# Reading a minibinder interface on a CesT family chaperone

The starting design is an 83-residue minibinder that lays a short strand alongside a strand of its target, with two helices adding contacts. The target is a Tir chaperone protein (CesT) family protein from Halodesulfovibrio, or possibly one domain of it. All structures and binding effects here are computed predictions, with no experimental measurements behind them.

Target: MDNHTIIQGVLKEFGKIIDLESLALNQDGSCKLMFDNELEINFELDQTTDSLFLISPVAVGNEKLFADALQLNLFWGELNGCRFILLGNTNVLALMRRIPVERFDLITLETELEKFLETVSVWKQAFENKLQEEQESASTSDQYMQNFMNRV

Starting design: MSEEEERLYRELEKYFLVWYFSQRGDGGQYYVSRDPKMRKLFREFTDYVRRKGIDPNDKEEAFEAFVEYVESNPEYLELIRSL

Computed backbone of the complex, before any changes:
Amino acid sequence: MDNHTIIQGVLKEFGKIIDLESLALNQDGSCKLMFDNELEINFELDQTTDSLFLISPVAVGNEKLFADALQLNLFWGELNGCRFILLGNTNVLALMRRIPVERFDLITLETELEKFLETVSVWKQAFENKLQEEQESASTSDQYMQNFMNRV
Amino acid sequence: MSEEEERLYRELEKYFLVWYFSQRGDGGQYYVSRDPKMRKLFREFTDYVRRKGIDPNDKEEAFEAFVEYVESNPEYLELIRSL
């Protein structure tokens, strides 16, 4: 049984549990859910690694935040099996979790998804707090720079 | 309006939009609630909308109906207030 068919069967069963009878992977191996208009999760099948990836945005960031996230990838070792990534050509910081298809069943999906969404929630809040602090500090610096520029 | 009422109204709109977008399936995204009780509310509200002949694509009319439905059902009002 190929990877796409295995995942499709599990998603069909999961969809029954969460009242999404049409829940399915697209032909490109992706599926996107929005939980409570708050937590976005993208399922992405990668045929080269026989893995399903869980990907969720956590912040719209800047170079300083991205550097912090890269350091957390090193120091935290226990991001609950997650890693910070930057989504494509965007300023969107995301968390990513890998699930091997060979271990993919309904129980594994439910367990791993719950842990992933909890991790995402924690880090969304943490980066929101961090960005607030940086905006307050940068706003002071930007105010000074702006005042200087206005004098010319 | 009190801060509590404003928060309640924002939560009502937030979850209404989950239901509203779940009815369409457009945009390549599935909309759902993690809370089983909220999913039960959505199933019942879908039946209510159908029975009353409310157009689920009329966002303003459907939202007014959603507020009325939740406020008429103490268990769902409590659910929204607890979130």

Binder Y30 and V32 form backbone hydrogen bonds with target K32, M34 and D36, while their side chains cover a hydrophobic patch that includes target I18, L20, L23, L33 and F35. Binder K14, R34 and R43 form salt bridges with target E38, E114 and D19, respectively.

Each variant is made from, and compared with, the best design so far, called the parent. Residues belong to the binder unless marked as the target's.

## Variant 1

Problem: What happens with the conservative edits K14→R, V32→I and R39→K?

Solution: They are predicted to be strongly deleterious. In the parent, K14 pairs with target E38, V32 nestles against target I18, L20 and F35, and R39 lies on target I18 and D19. The variant cannot be placed reliably, so crowding by the larger isoleucine is only a guess.

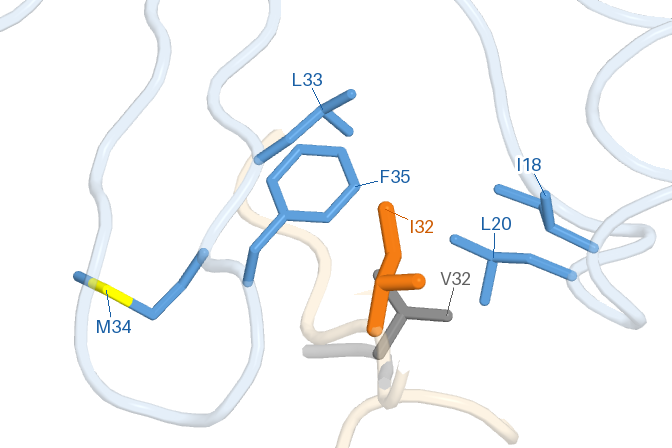
V32→I near target I18, L20 and F35, with the old side chain gray, the new one orange and target residues blue. Throughout, dashed lines are the polar contacts of just the one model drawn; the text goes by what most predictions agree on, which may be fewer bonds.

## Variant 2

Problem: How do Y31→F, R39→K and R43→K fare?

Solution: This variant is a far poorer predicted binder. The parent's Y31 rests on target M34, and its R43 pairs with target D19. No dependable pose emerges to explain the loss, but preserving ring and charges is evidently not enough.

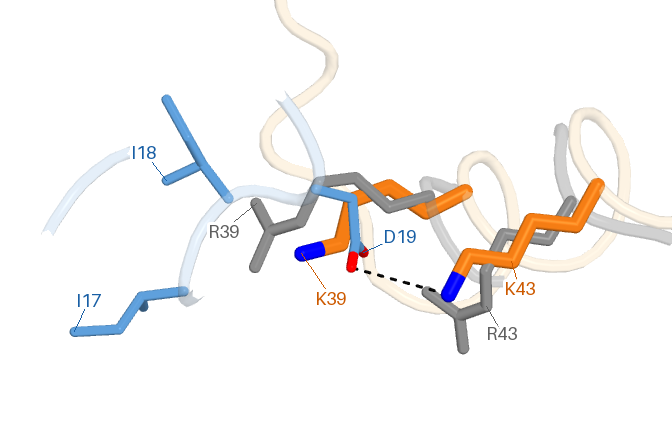
R39→K and R43→K beside target I17, I18 and D19.

## Variant 3

Problem: What follows from L17→E in the first helix and D26→R in the loop after it?

Solution: The pair is predicted to be beneficial and is carried forward. Position 17 only grazes target N37 before and after, and position 26 has no lasting contact. Nearby, G28 gains backbone hydrogen bonds to target N26 and K32, although Q29 and Y30 each lose some packing. The benefit may be indirect, through loop shape.

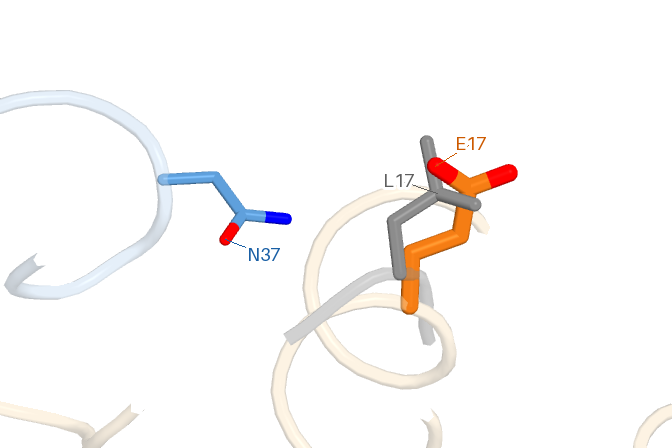
L17→E beside target N37.

## Variant 4

Problem: What do V32→A, R34→Q and R43→Q do?

Solution: They are predicted to impair binding severely. The new contacts are unknown because the placement is uncertain. Alanine would cover less of the hydrophobic patch than valine, and neutral glutamines cannot reproduce the salt bridges to target E114 and D19.

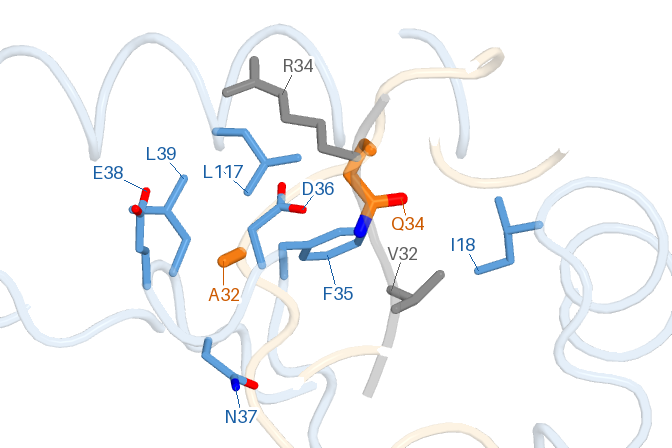
R34→Q and V32→A, overlaid on the parent's pose, near target I18, F35, D36 and L117.

## Variant 5

Problem: How does the design respond to E17→Y, Y30→E and R39→H?

Solution: It is much less likely to bind, by the model, which finds no convincing pose. Y30 normally lies against target L20, L23 and L33. Putting a carboxylate among those leucines is plausibly costly, though the other edits may contribute.

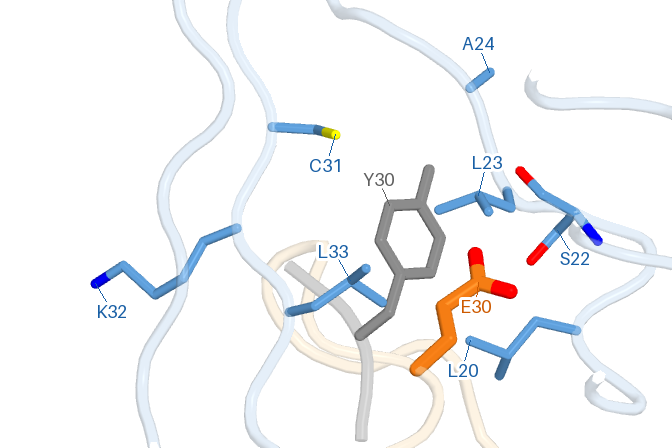
Y30→E, overlaid on the parent's pose, among target L20, L23 and L33.

## Variant 6

Problem: Where do G28→Q, Y30→L and R39→V lead?

Solution: Together they are predicted to be very damaging. Q28 loses glycine's backbone bonds to target N26 and K32. L30 keeps the packing and strand pairing but lacks tyrosine's hydrogen bonds to the backbone of target S22 and A24, while V39 still meets target I18. No single edit can be blamed.

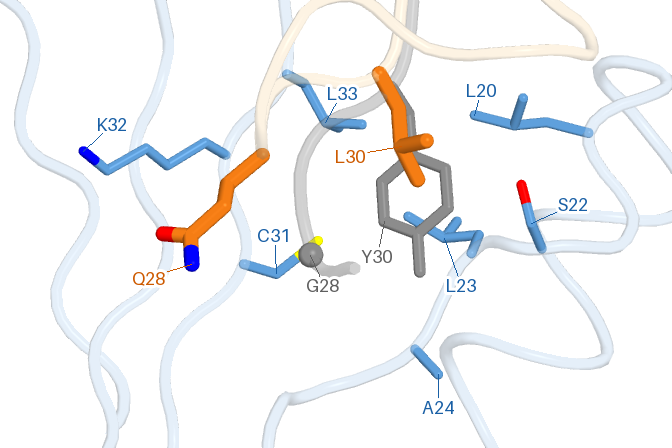
Y30→L and G28→Q with target S22, L23, A24 and K32.

## Variant 7

Problem: What is the effect of three loop serines, G28→S, Q29→S and R34→S?

Solution: The result is a poorer predicted binder. S28 and S29 merely brush target K32, giving up backbone bonding and packing, respectively. S34 hydrogen-bonds to target D36 and touches target F35, but seems too short to replace arginine's contacts with target E114 and L117.

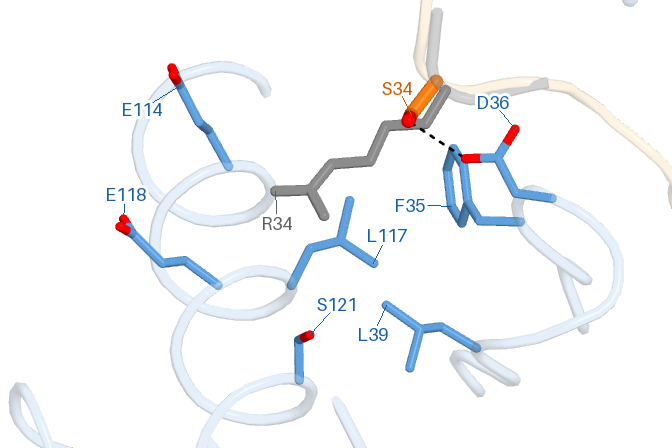
R34→S with target F35, D36, E114 and L117.

## Variant 8

Problem: What comes of G27→P, V32→D and R34→L?

Solution: The set is predicted to be highly deleterious, and its binding position is unresolved. Aspartate would bring charge into valine's hydrophobic site, and leucine cannot pair with target E114. Proline might also distort the loop, where G27 only skims target N26.

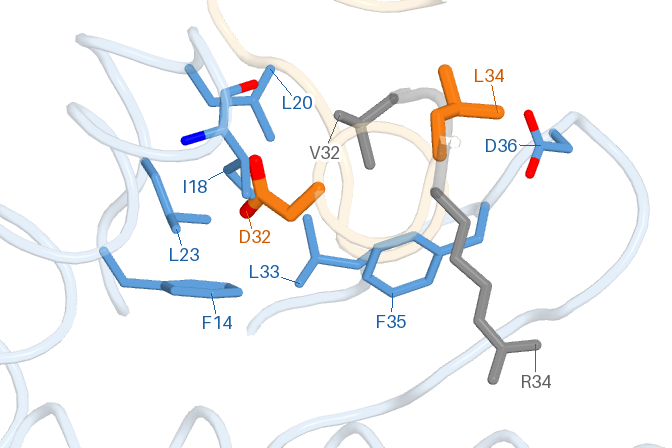
R34→L and V32→D, overlaid on the parent's pose, near target I18, L20 and F35.

## Variant 9

Problem: How do R34→Y and R39→M compare with the two arginines?

Solution: They are predicted to impair binding greatly. Y34 settles against target F14, I18 and F35, but the salt bridge to target E114 and backbone bond to target D36 disappear, as do G28's bonds. M39 retains contact with target I18. The new hydrophobic packing apparently cannot repay the polar losses.

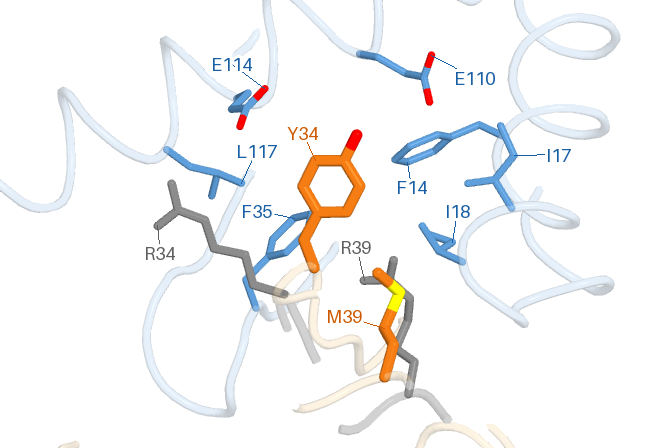
R34→Y and R39→M with target F14, I18, F35 and E114.

## Variant 10

Problem: What changes with G28→K, S33→L and R43→S?

Solution: Binding becomes far less likely, by the model. K28 loses the loop's backbone bonds, L33 loses serine's hydrogen bond to target D36, and S43 no longer reaches target D19. The first helix also sheds packing on target D36 and E38, suggesting a wider loosening.

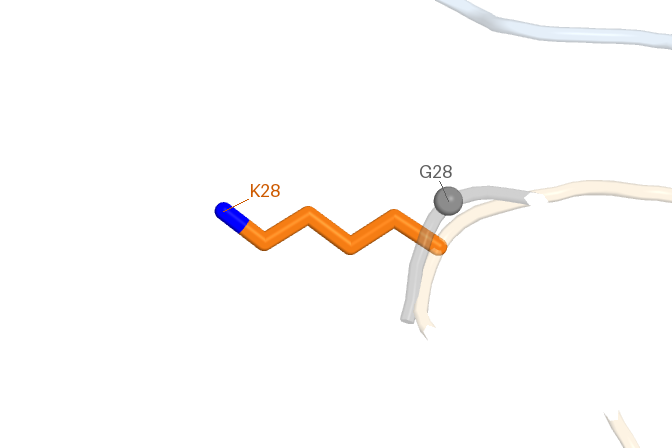
G28→K, with the parent overlaid on the new pose and no target residue near enough to draw.

## Variant 11

Problem: What do you expect from Y15→F, R39→Q and R43→Q?

Solution: These edits are predicted to be severely damaging. In the parent, Y15 leans on target D36, and the arginines of the second helix meet target I18 and D19. Losing positive charge there may matter, but no trustworthy pose is available to confirm it.

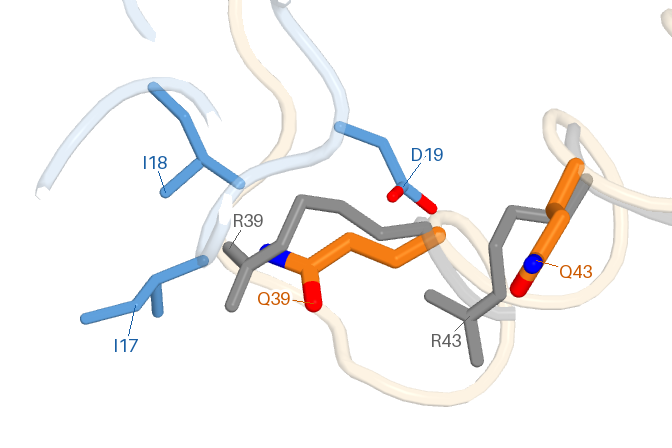
R39→Q and R43→Q beside target I17, I18 and D19.

## Variant 12

Problem: How do the aromatic edits Y30→H, R34→Y and R43→Y turn out?

Solution: They give a much poorer predicted binder. H30 preserves the strand pairing and hydrogen-bonds to target S22, but drops the bond to target A24. Y34 lies on target F35 and L117, while Y43 finds no stable partner. Both arginine salt bridges are gone, a likely part of the cost.

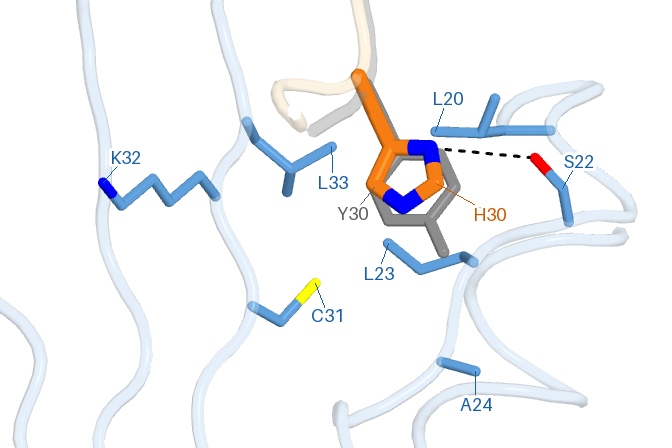
Y30→H among target L20, S22, L23 and A24.

## Variant 13

Problem: What results from V32→Q, R34→H and R39→Q?

Solution: The model makes this variant far less likely to bind and leaves its placement in doubt. A polar glutamine probably suits target I18, L20 and F35 less well than valine, and mostly neutral histidine is an unlikely substitute for arginine at target E114.

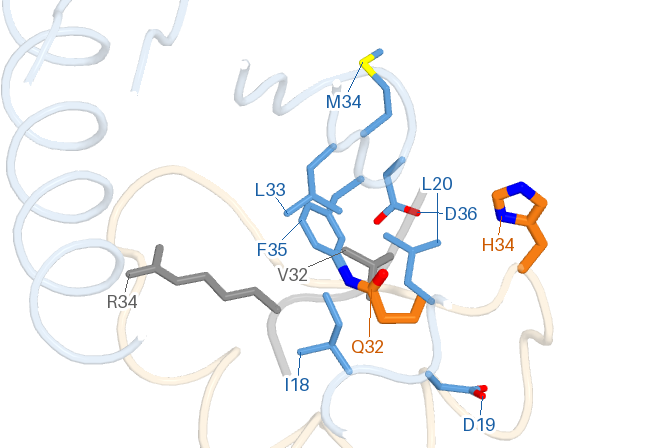
V32→Q and R34→H with target I18, L20, F35 and D36.

## Variant 14

Problem: What happens with Y9→A, Q29→I and Y30→L?

Solution: The combination is predicted to be advantageous and becomes the parent. Where Q29 met only target K32, I29 also covers target L33 and M34. L30 keeps the strand pairing and leucine contacts, and position 9 has no steady contact either way.

E17 gains a hydrogen bond to target N37, while those from G28 and the tyrosine side chain vanish. Broader hydrophobic packing may compensate. Y30→L also appears in variant 6, so its fate may depend on the accompanying edits.

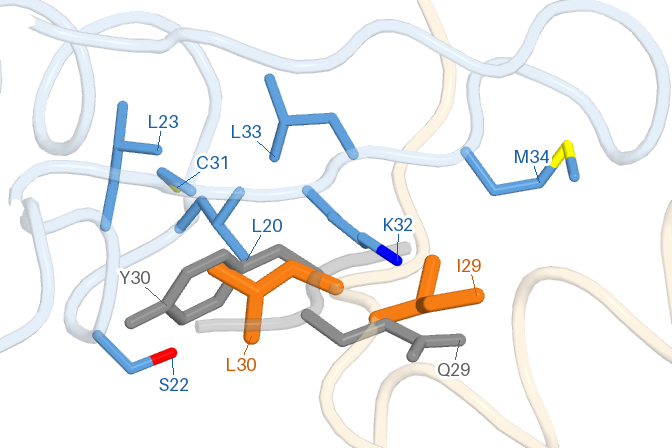
Y30→L and Q29→I with target L20, L23, K32, L33 and M34.

## Variant 15

Problem: How do Y31→P, S33→T and R43→E affect the design?

Solution: They are predicted to be strongly deleterious, with no reliable pose to inspect. Proline could bend the strand where Y31 rests on target M34, and glutamate could repel target D19, which R43 attracts. Whether threonine keeps serine's bond to target D36 is unknown.

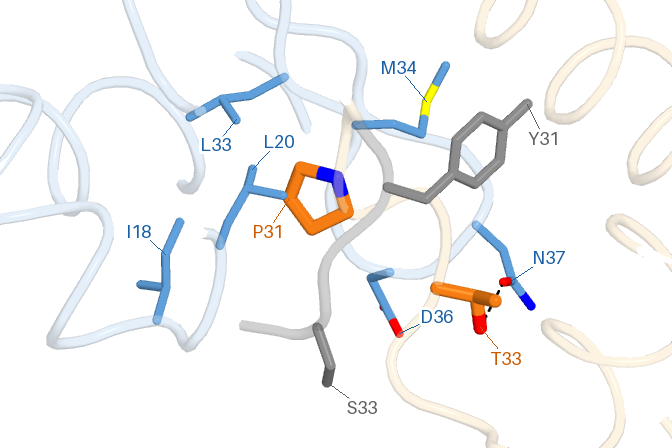
Y31→P and S33→T near target M34, D36 and N37.

## Variant 16

Problem: What do the helix edits K14→R, R24→N and K37→R bring?

Solution: They are predicted to improve binding and are kept. R14 retains the salt bridge to target E38 and adds a hydrogen bond to the backbone of target D36, while lysine's packing on target E38 and bond to target N37 lapse. Positions 24 and 37 make no persistent contact before or after. R14 is thus a plausible contributor, though it is never tested alone and also occurs in variant 1.

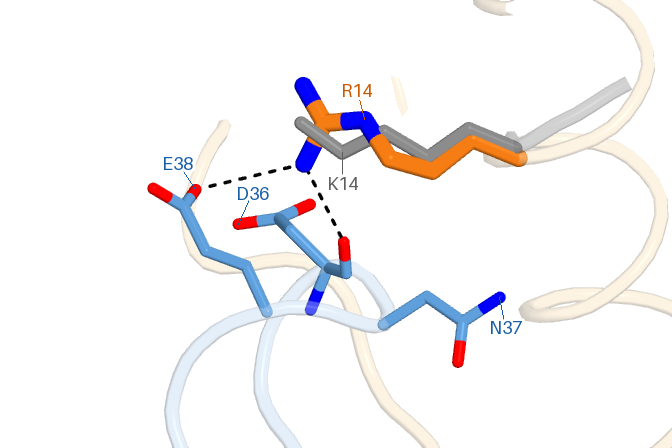
K14→R beside target D36, N37 and E38.

## The resulting design

Variant 16 is the best overall, a far better predicted binder than the start, with a confidently modelled interface. It carries Y9→A, K14→R, L17→E, R24→N, D26→R, Q29→I, Y30→L and K37→R.

Final design: MSEEEERLARELERYFEVWYFSQNGRGGILYVSRDPRMRKLFREFTDYVRRKGIDPNDKEEAFEAFVEYVESNPEYLELIRSL

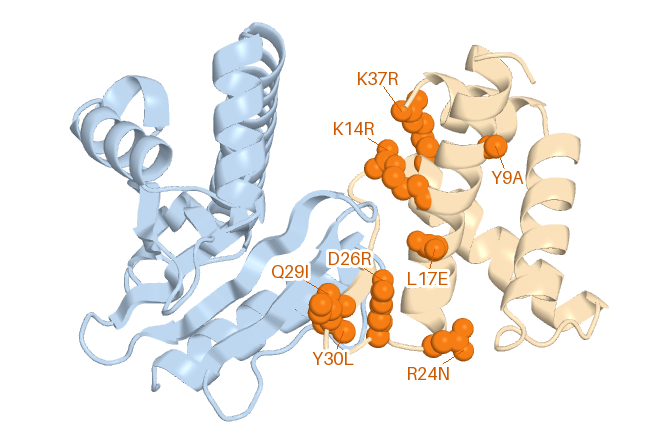
The final complex, with the target pale blue, the binder pale orange and side chains changed from the start as orange spheres.

## What this target wants

The predictions favor a binder strand that pairs through positions 30 and 32 with target K32, M34 and D36. They favor hydrophobic side chains along it: I29 and Y31 over target M34, L30 among the target's leucines, and V32 against target I18, L20 and F35.

Around this core, the preferred design places R14 at target E38, E17 at target N37, S33 at target D36, and R39 and R43 by target I18 and D19. R34 lies on target F35 and L117, although its salt bridge to target E114 is absent from the final model.

Every variant replacing V32, R34, R39 or R43 is a poorer predicted binder, even with similar side chains. Because edits always come in groups, these are patterns and not isolated effects. They argue for keeping those residues and for avoiding charge in the hydrophobic patch, proline in the strand and acidic side chains facing target D19.